An exposed leucine on a helix, flanked by a greasy patch and a nearby glutamate, marks the binding site on this target, a bacterial Fido domain-containing protein. The binder is a nanobody. Its structures are modelled, so every effect on binding is computed rather than measured.

Target sequence: MDRFIYITPEQAKITHEKTIQYSGGGTLEELDFGKLESVLYNIQNDDWYPTFVDKLTHLFFCTCQFHSFADGNKRLAITLSTLFLLLNGYLSIAETFLAKTENISLNVAASKIDKELLHKIMEAIMNGSYDEDEALKLEIYNAINREL

Starting nanobody: QLQLVESGGGLVQAGGSLRLSCTASGSANIMGWFRQGPGKEREFVAVIIQSVGVFYYVDSVKGRFTISRDNAKNTLYLQMNSLKSEDTAVYYCAALTRRLQKSSVYWGKGTRVTVSS

Folding the sequences together gives this model.
């Protein structure tokens, strides 16, 4: 039996449709749904993703980066990750996550926040230290505002 | 303090319907239903995430249960159709909100649903 409740590919498609509908429209066009489907399958592997934070980080990162749909990938990353938290009983964390990750999703999609930094962000959210971690805040600020 | 009061539980035959209500003393962005069957852990049933307009259901109730919300009355509903004996549980309303920059989880006391064959 699984340690966690996982989002299915069907649920992810329905979530995308709802996200587009409720946020003012856009296309439902799929560019490469197989990428997201692979992510949803792969996070179930405890050898590759041993902790919930590893699974959450991979789900959020890949949903933002992989362009599985023409529109709504950033919003989908937030919403699928929030759902993943709710399904697994992380209720207060889910509300905080939904409230605080919009800017993070934008900067993951823009490749300013890499997967390693995202993992630190997810860890801080999960352990309740995010609002008080000044070193992490500086790291995020530098990543977002770096001149190249 | 956010207060949640559930109602609408009862005894119903398999195949029947019930509508649960949960009235909240204030607003919350995320509200949902959980249930605890005899000898089981509390499990997720359905959720509304108001700010993104998303409704989610556990697979076992999908197509049979409908979650909805009347924001003017701060009332969450669960329409339960085609009820099965495995739906027998105490159903709990939950609300997640931020107060003073902190997230809090509030629970109702539950409403009992018994599905007989």
């Amino acid at each position: 039996m699984d340690r966690f409740i996982y989002i299915t590919p069907e649920q992810a498609k329905i979530t995308h449709e709802k996200t587009i509908q409720y946020s003012g429209g856009g296309t439902l066009e799929e560019l490469d749904f197989g990428k997201l489907e692979s992510v949803l399958y792969n996070i179930q592997n405890d050898d590759w993703y041993p902790t919930f934070v590893d699974k959450l980080t991979h789900l959020f990162f890949c949903t933002c980066q992989f362009h599985s749909f023409a529109d709504g990938n950033k919003r989908l990353a937030i919403t699928l990750s929030t759902l993943f938290l709710l399904l697994n009983g992380y209720l207060s964390i889910a509300e905080t996550f939904l409230a605080k990750t919009e800017n993070i999703s934008l900067n993951v999609a823009a490749s300013k926040i890499d997967k390693e930094l995202l993992h630190k962000i997810m860890e801080a959210i999960m352990n309740g230290s995010y609002d008080e971690d000044e070193a992490l805040k500086l790291e995020i600020y530098n990543a977002i505002n770096r001149e190249l | 303090q956010l207060q949640l009061v559930e109602s609408g539980g009862g005894l119903v035959q398999a195949g029947g319907s019930l509508r649960l209500s949960c009235t909240a003393s204030g607003s919350a962005n995320i509200m949902g239903w959980f249930r605890q069957g005899p000898g089981k852990e509390r499990e997720f049933v359905a959720v509304i995430i108001q700010s993104v307009g998303v409704f989610y259901y556990v697979d076992s109730v999908k197509g049979r249960f409908t979650i909805s919300r009347d924001n003017a009355k701060n009332t969450l509903y669960l329409q339960m159709n085609s009820l099965k004996s495995e739906d027998t549980a105490v159903y709990y309303c939950a609300a997640l909100t931020r107060r003073l920059q902190k997230s809090s989880v509030y629970w109702g006391k539950g409403t009992r649903v018994t599905v007989s064959s």

Numbering runs sequentially along each chain, not by an antibody scheme. The leucine is target Leu91, surrounded by binder Phe34, Leu96, Val105 and Trp107, and the glutamate is target Glu95. Every replacement is made in the binder, on the current lead, which at first is the starting nanobody.

What does R99P/V105A do, when Arg99 has no lasting target contact and Val105 rests on target Leu91 and Ser92? Predicted binding is far weaker, and no reliable pose emerges. Proline may distort the loop, or alanine may cover Leu91 too thinly, but the two effects cannot be separated.

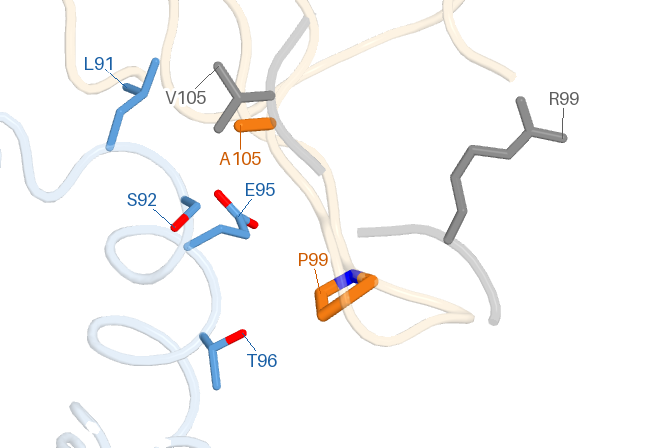
R99P/V105A near target Leu91, Ser92, Glu95 and Thr96, with old side chains gray, new ones orange and target residues blue. Throughout, dashed lines are the polar contacts of just the one model drawn; only those that persist from model to model count as bonds in the text.

Binder Ile30 lies against target Leu86, Glu95 and Leu98, so how does I30Y fare? It is a poorer predicted binder, with an uncertain placement. A long ring with a polar tip probably fits this spot less well than compact isoleucine.

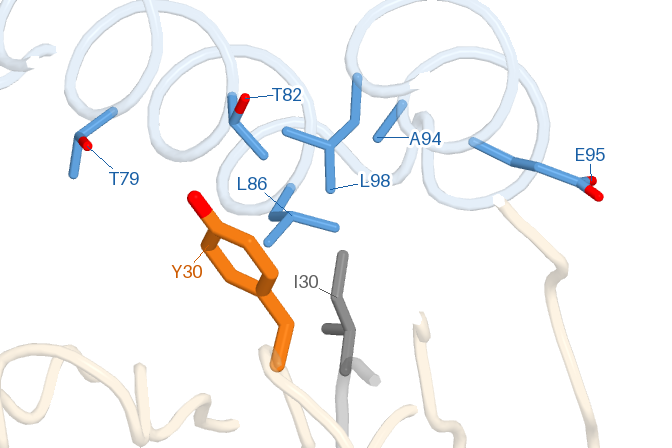
I30Y with target Leu86, Ala94, Glu95 and Leu98.

What about R98Y, where Arg98 touches target Glu95 and Ala99 but sits near the like charge of target Lys100? The design ranks worse. It has no dependable pose to inspect, though arginine's flexible reach toward Glu95 may outweigh any repulsion.

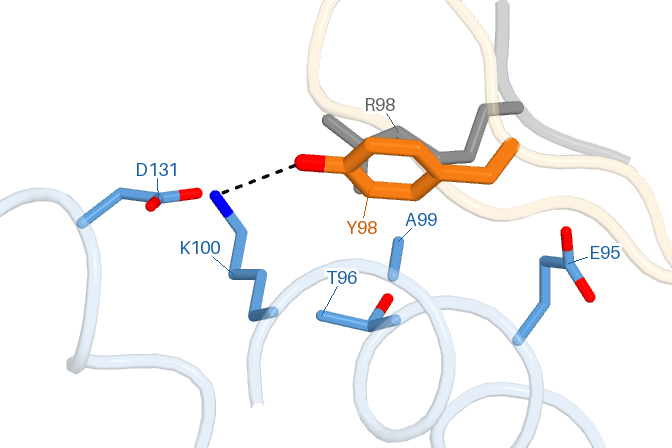
R98Y with target Glu95, Ala99 and Lys100.

Binder Leu96 meets target Leu91 and Glu95. What follows from L96M? Computed binding goes up, and this becomes the current lead. Methionine touches the same residues, so the contacts do not explain the gain; its unbranched chain may settle more comfortably.

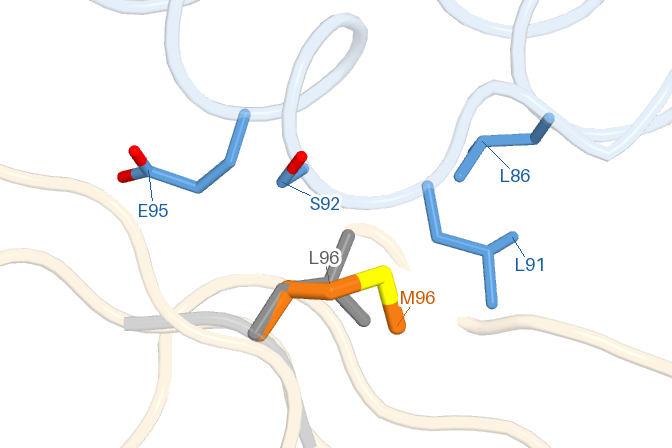
L96M with target Leu86, Leu91, Ser92 and Glu95.

How does G53I/Q101E compare, given that Gly53 only grazes target Lys18 and Tyr22, and Gln101 grazes target Asp131? It ranks far worse. Ile53 presses on Tyr22, and Glu101 forms a salt bridge with target Lys100 while lying near the negative Asp131. Meanwhile binder Ile49 and Val54 lose their hold on target Leu86 and Thr79, respectively, which may cost more than the new contacts repay.

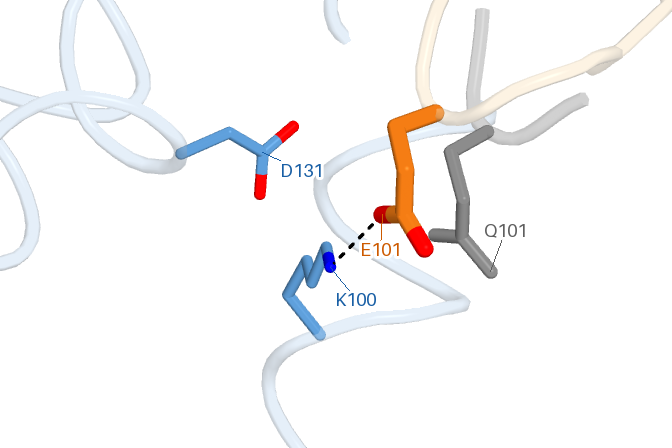
Q101E with target Lys100 and Asp131.

Binder Val52 just brushes target Lys18, Thr19, Tyr22 and Thr79. What does V52L bring? Predicted binding is stronger, and the replacement is kept. Leu52 nestles against target Thr79 and Leu98, and binder Ser103 gains a hydrogen bond to the backbone of target Thr96. Either the local packing or a subtle reseating could be responsible.

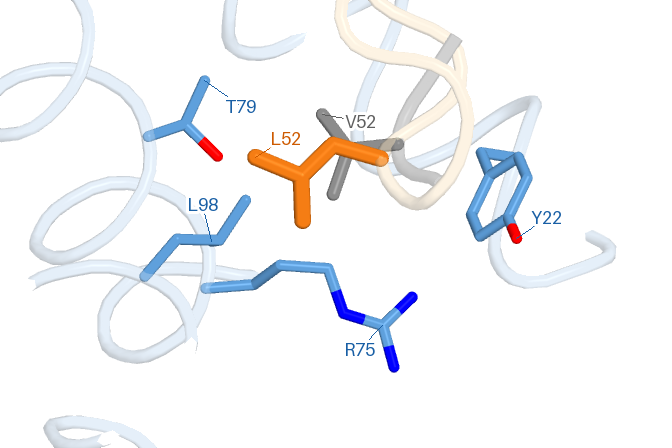
V52L with target Tyr22, Arg75, Thr79 and Leu98.

With Leu52 now on target Thr79 and Leu98, what happens with L52T? Computed binding is about the same, and the current lead keeps leucine. Thr52 only skims the target, but binder Met96 gains packing and Ser103 a hydrogen bond, both with target Glu95. These may compensate, so leucine's own contacts appear dispensable.

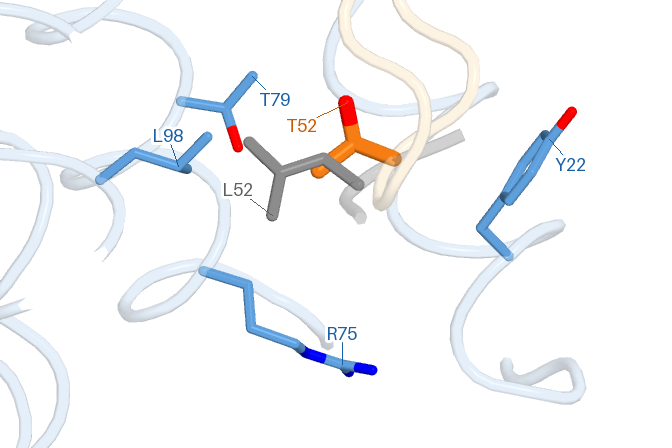
L52T with target Tyr22, Arg75, Thr79 and Leu98.

What comes of I30G, at the isoleucine that rests on target Leu86 and Glu95? This is a far poorer predicted binder, and its pose cannot be trusted. Glycine removes the side chain and may loosen the loop. Taken with the tyrosine result, this suggests a need for a medium-sized aliphatic residue.

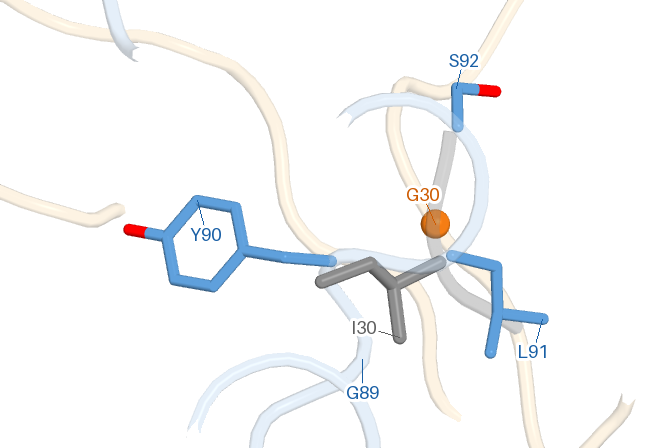
I30G, with the old binder laid onto the new pose, near target Gly89, Tyr90, Leu91 and Ser92.

Binder Thr97 hardly reaches target Glu95, so where does T97Y land? It ranks about level and is not carried forward. Tyr97 finds no steady partner on the target, probably because it points away from the interface.

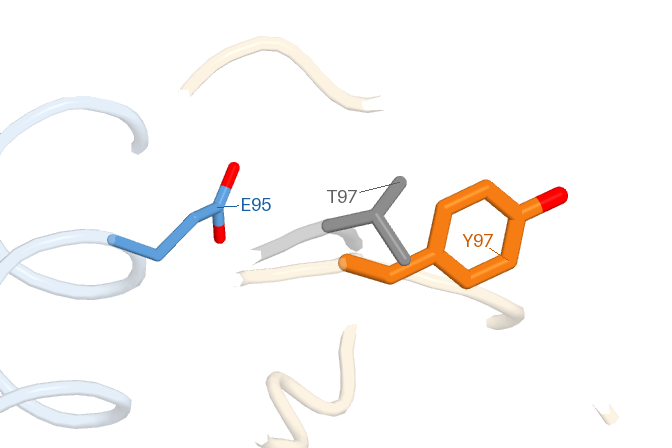
T97Y with target Glu95.

What is the effect of F55I/L100D, when Phe55 leans on target Lys18 and Leu100 has no regular contact? The design is a better predicted binder and becomes the current lead. Neither new residue holds on to the target. Elsewhere, binder Asn29 gains packing and a hydrogen bond with target Glu95, while binder Ile49 leaves target Leu83 and binder Ser103 stops packing against target Ser92 and Glu95. The benefit seems indirect and cannot be assigned to either replacement.

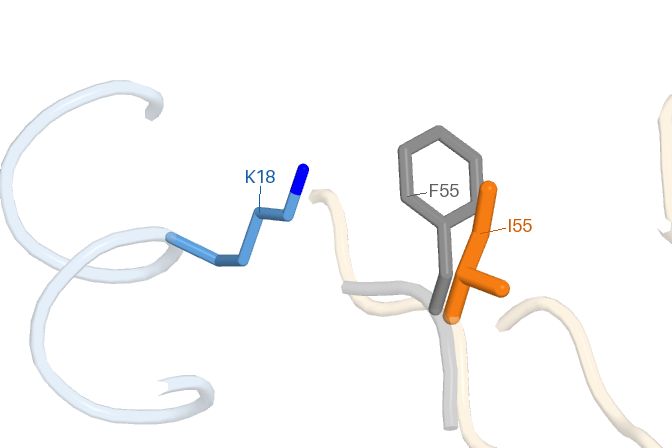
F55I with target Lys18.

Binder Val105 covers target Leu91 and Ser92. How does V105F do? Computed binding goes down sharply. Phe105 touches the same residues, but binder Phe44 loses target Leu86, suggesting that the larger ring props the nanobody away from the hydrophobic patch.

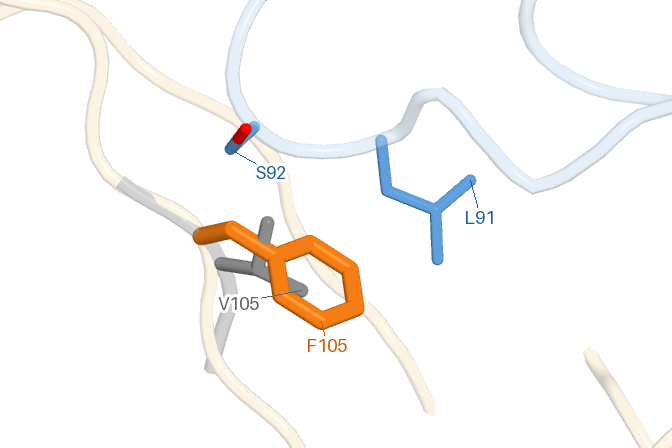
V105F with target Leu91 and Ser92.

What about R98M/K102T, with Arg98 on target Glu95 and Ala99, and Lys102 lacking any settled contact? Predicted binding is much weaker. Met98 keeps Glu95 but loses Ala99, and Thr102 merely grazes target Thr96. Removing positive charge from a loop near Glu95 may hurt, though each replacement's share is unknown.

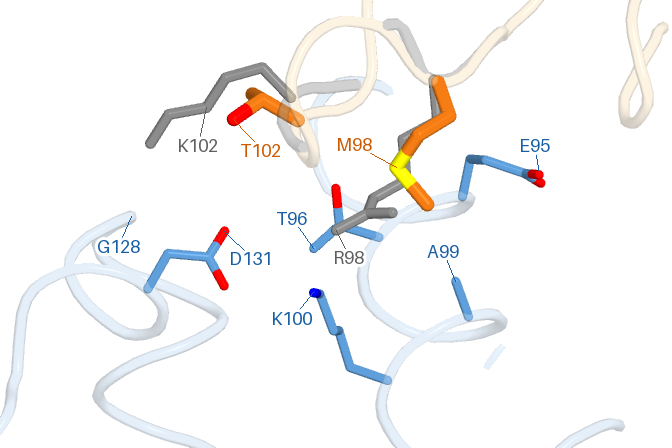
R98M/K102T with target Glu95, Thr96, Ala99 and Lys100.

In the current lead, Met96 lies against target Leu86 and Leu91. What does M96L do here? It ranks far worse. Leu96 reaches only Leu91, which suggests that methionine's longer, more pliable chain is better at spanning the target leucines.

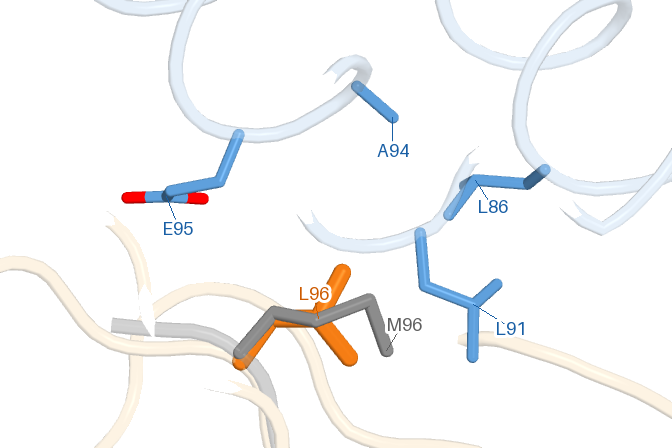
M96L with target Leu86, Leu91, Ala94 and Glu95.

How does R98L fare, replacing the arginine that touches target Glu95 and Ala99 near Lys100? Computed binding goes down. Leu98 retains only Glu95, and binder Ser103 loses its hydrogen bonds to target Thr96. Arginine's length and charge may help position this loop in a way the uncharged alternatives cannot.

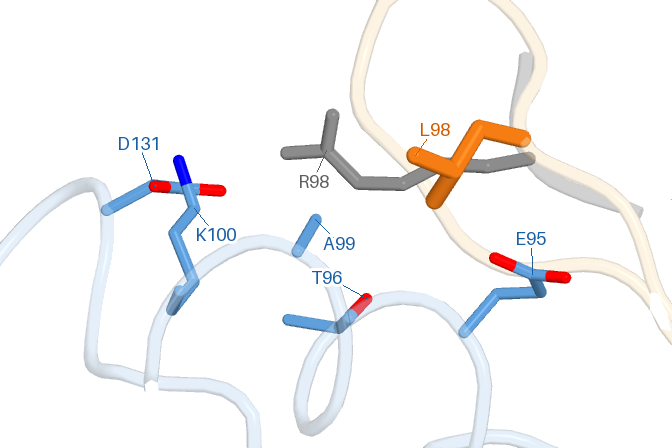
R98L with target Glu95, Thr96, Ala99 and Lys100.

Binder Ser51 makes only glancing contact with target Tyr22 and Leu98, so what does S51F yield? The result is a much poorer predicted binder, without a credible pose. There may simply be no room for a ring, since light contact need not mean empty space.

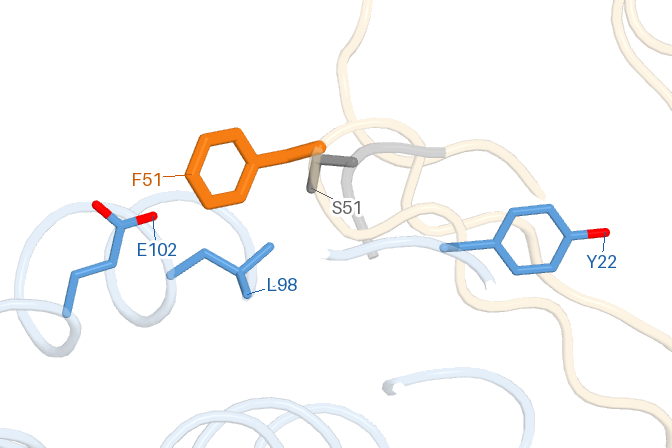
S51F with target Tyr22, Leu98 and Glu102.

What happens with L52W/G53Y, where Leu52 sits on target Thr79 and Leu98, and Gly53 brushes target Lys18 and Tyr22? Predicted binding is far weaker. Trp52 keeps leucine's partners and adds target Arg75 and Ile78, and Tyr53 meets Tyr22, yet binder Phe44 comes off target Leu86. As with Phe105, added bulk may disturb the central packing, although neither ring can be blamed alone.

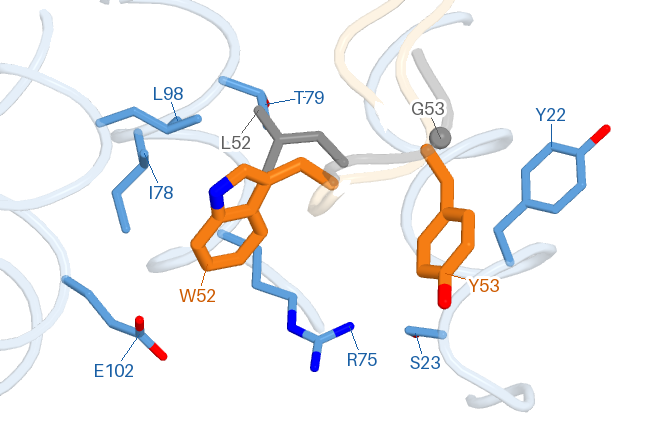
L52W/G53Y with target Tyr22, Arg75, Ile78, Thr79 and Leu98.

The best design overall carries V52L/F55I/L96M/L100D. It is a far better predicted binder than the starting nanobody, and its interface is modelled with confidence.

Final sequence: QLQLVESGGGLVQAGGSLRLSCTASGSANIMGWFRQGPGKEREFVAVIIQSLGVIYYVDSVKGRFTISRDNAKNTLYLQMNSLKSEDTAVYYCAAMTRRDQKSSVYWGKGTRVTVSS

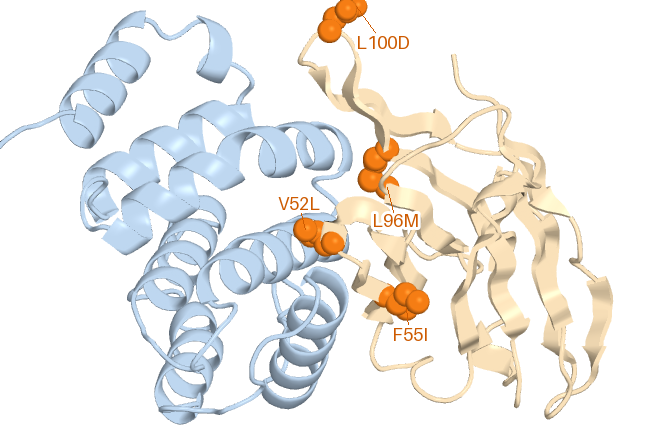
The final complex, with the target pale blue, the binder pale orange and side chains that differ from the start as orange spheres.

The predictions favor a snug hydrophobic face laid across the target's helices. Binder Phe34, Met96, Val105 and Trp107 enclose target Leu91, while binder Phe44, Val47, Ile49, Val54 and Tyr56 cover the patch formed by target Leu83, Leu86 and Leu87. Among the side chains tried, the preferred ones are flexible methionine at binder position 96, isoleucine at 30 and compact valine at 105. Position 52 accepts leucine or threonine, and position 97 tolerates tyrosine without benefit.

Around that core, the predictions favor arginine at binder position 98, despite the nearby target Lys100, along with hydrogen bonds from binder Asn29 to target Glu95 and from binder Ser103 to target Thr96. They disfavor aromatic rings at binder positions 30, 51 and 105, glycine at 30 and uncharged residues at 98. The paired replacements that enlarge 53 or put proline at 99 also rank far worse. Above all, they argue against adding contacts at the rim at the expense of packing on target Leu86.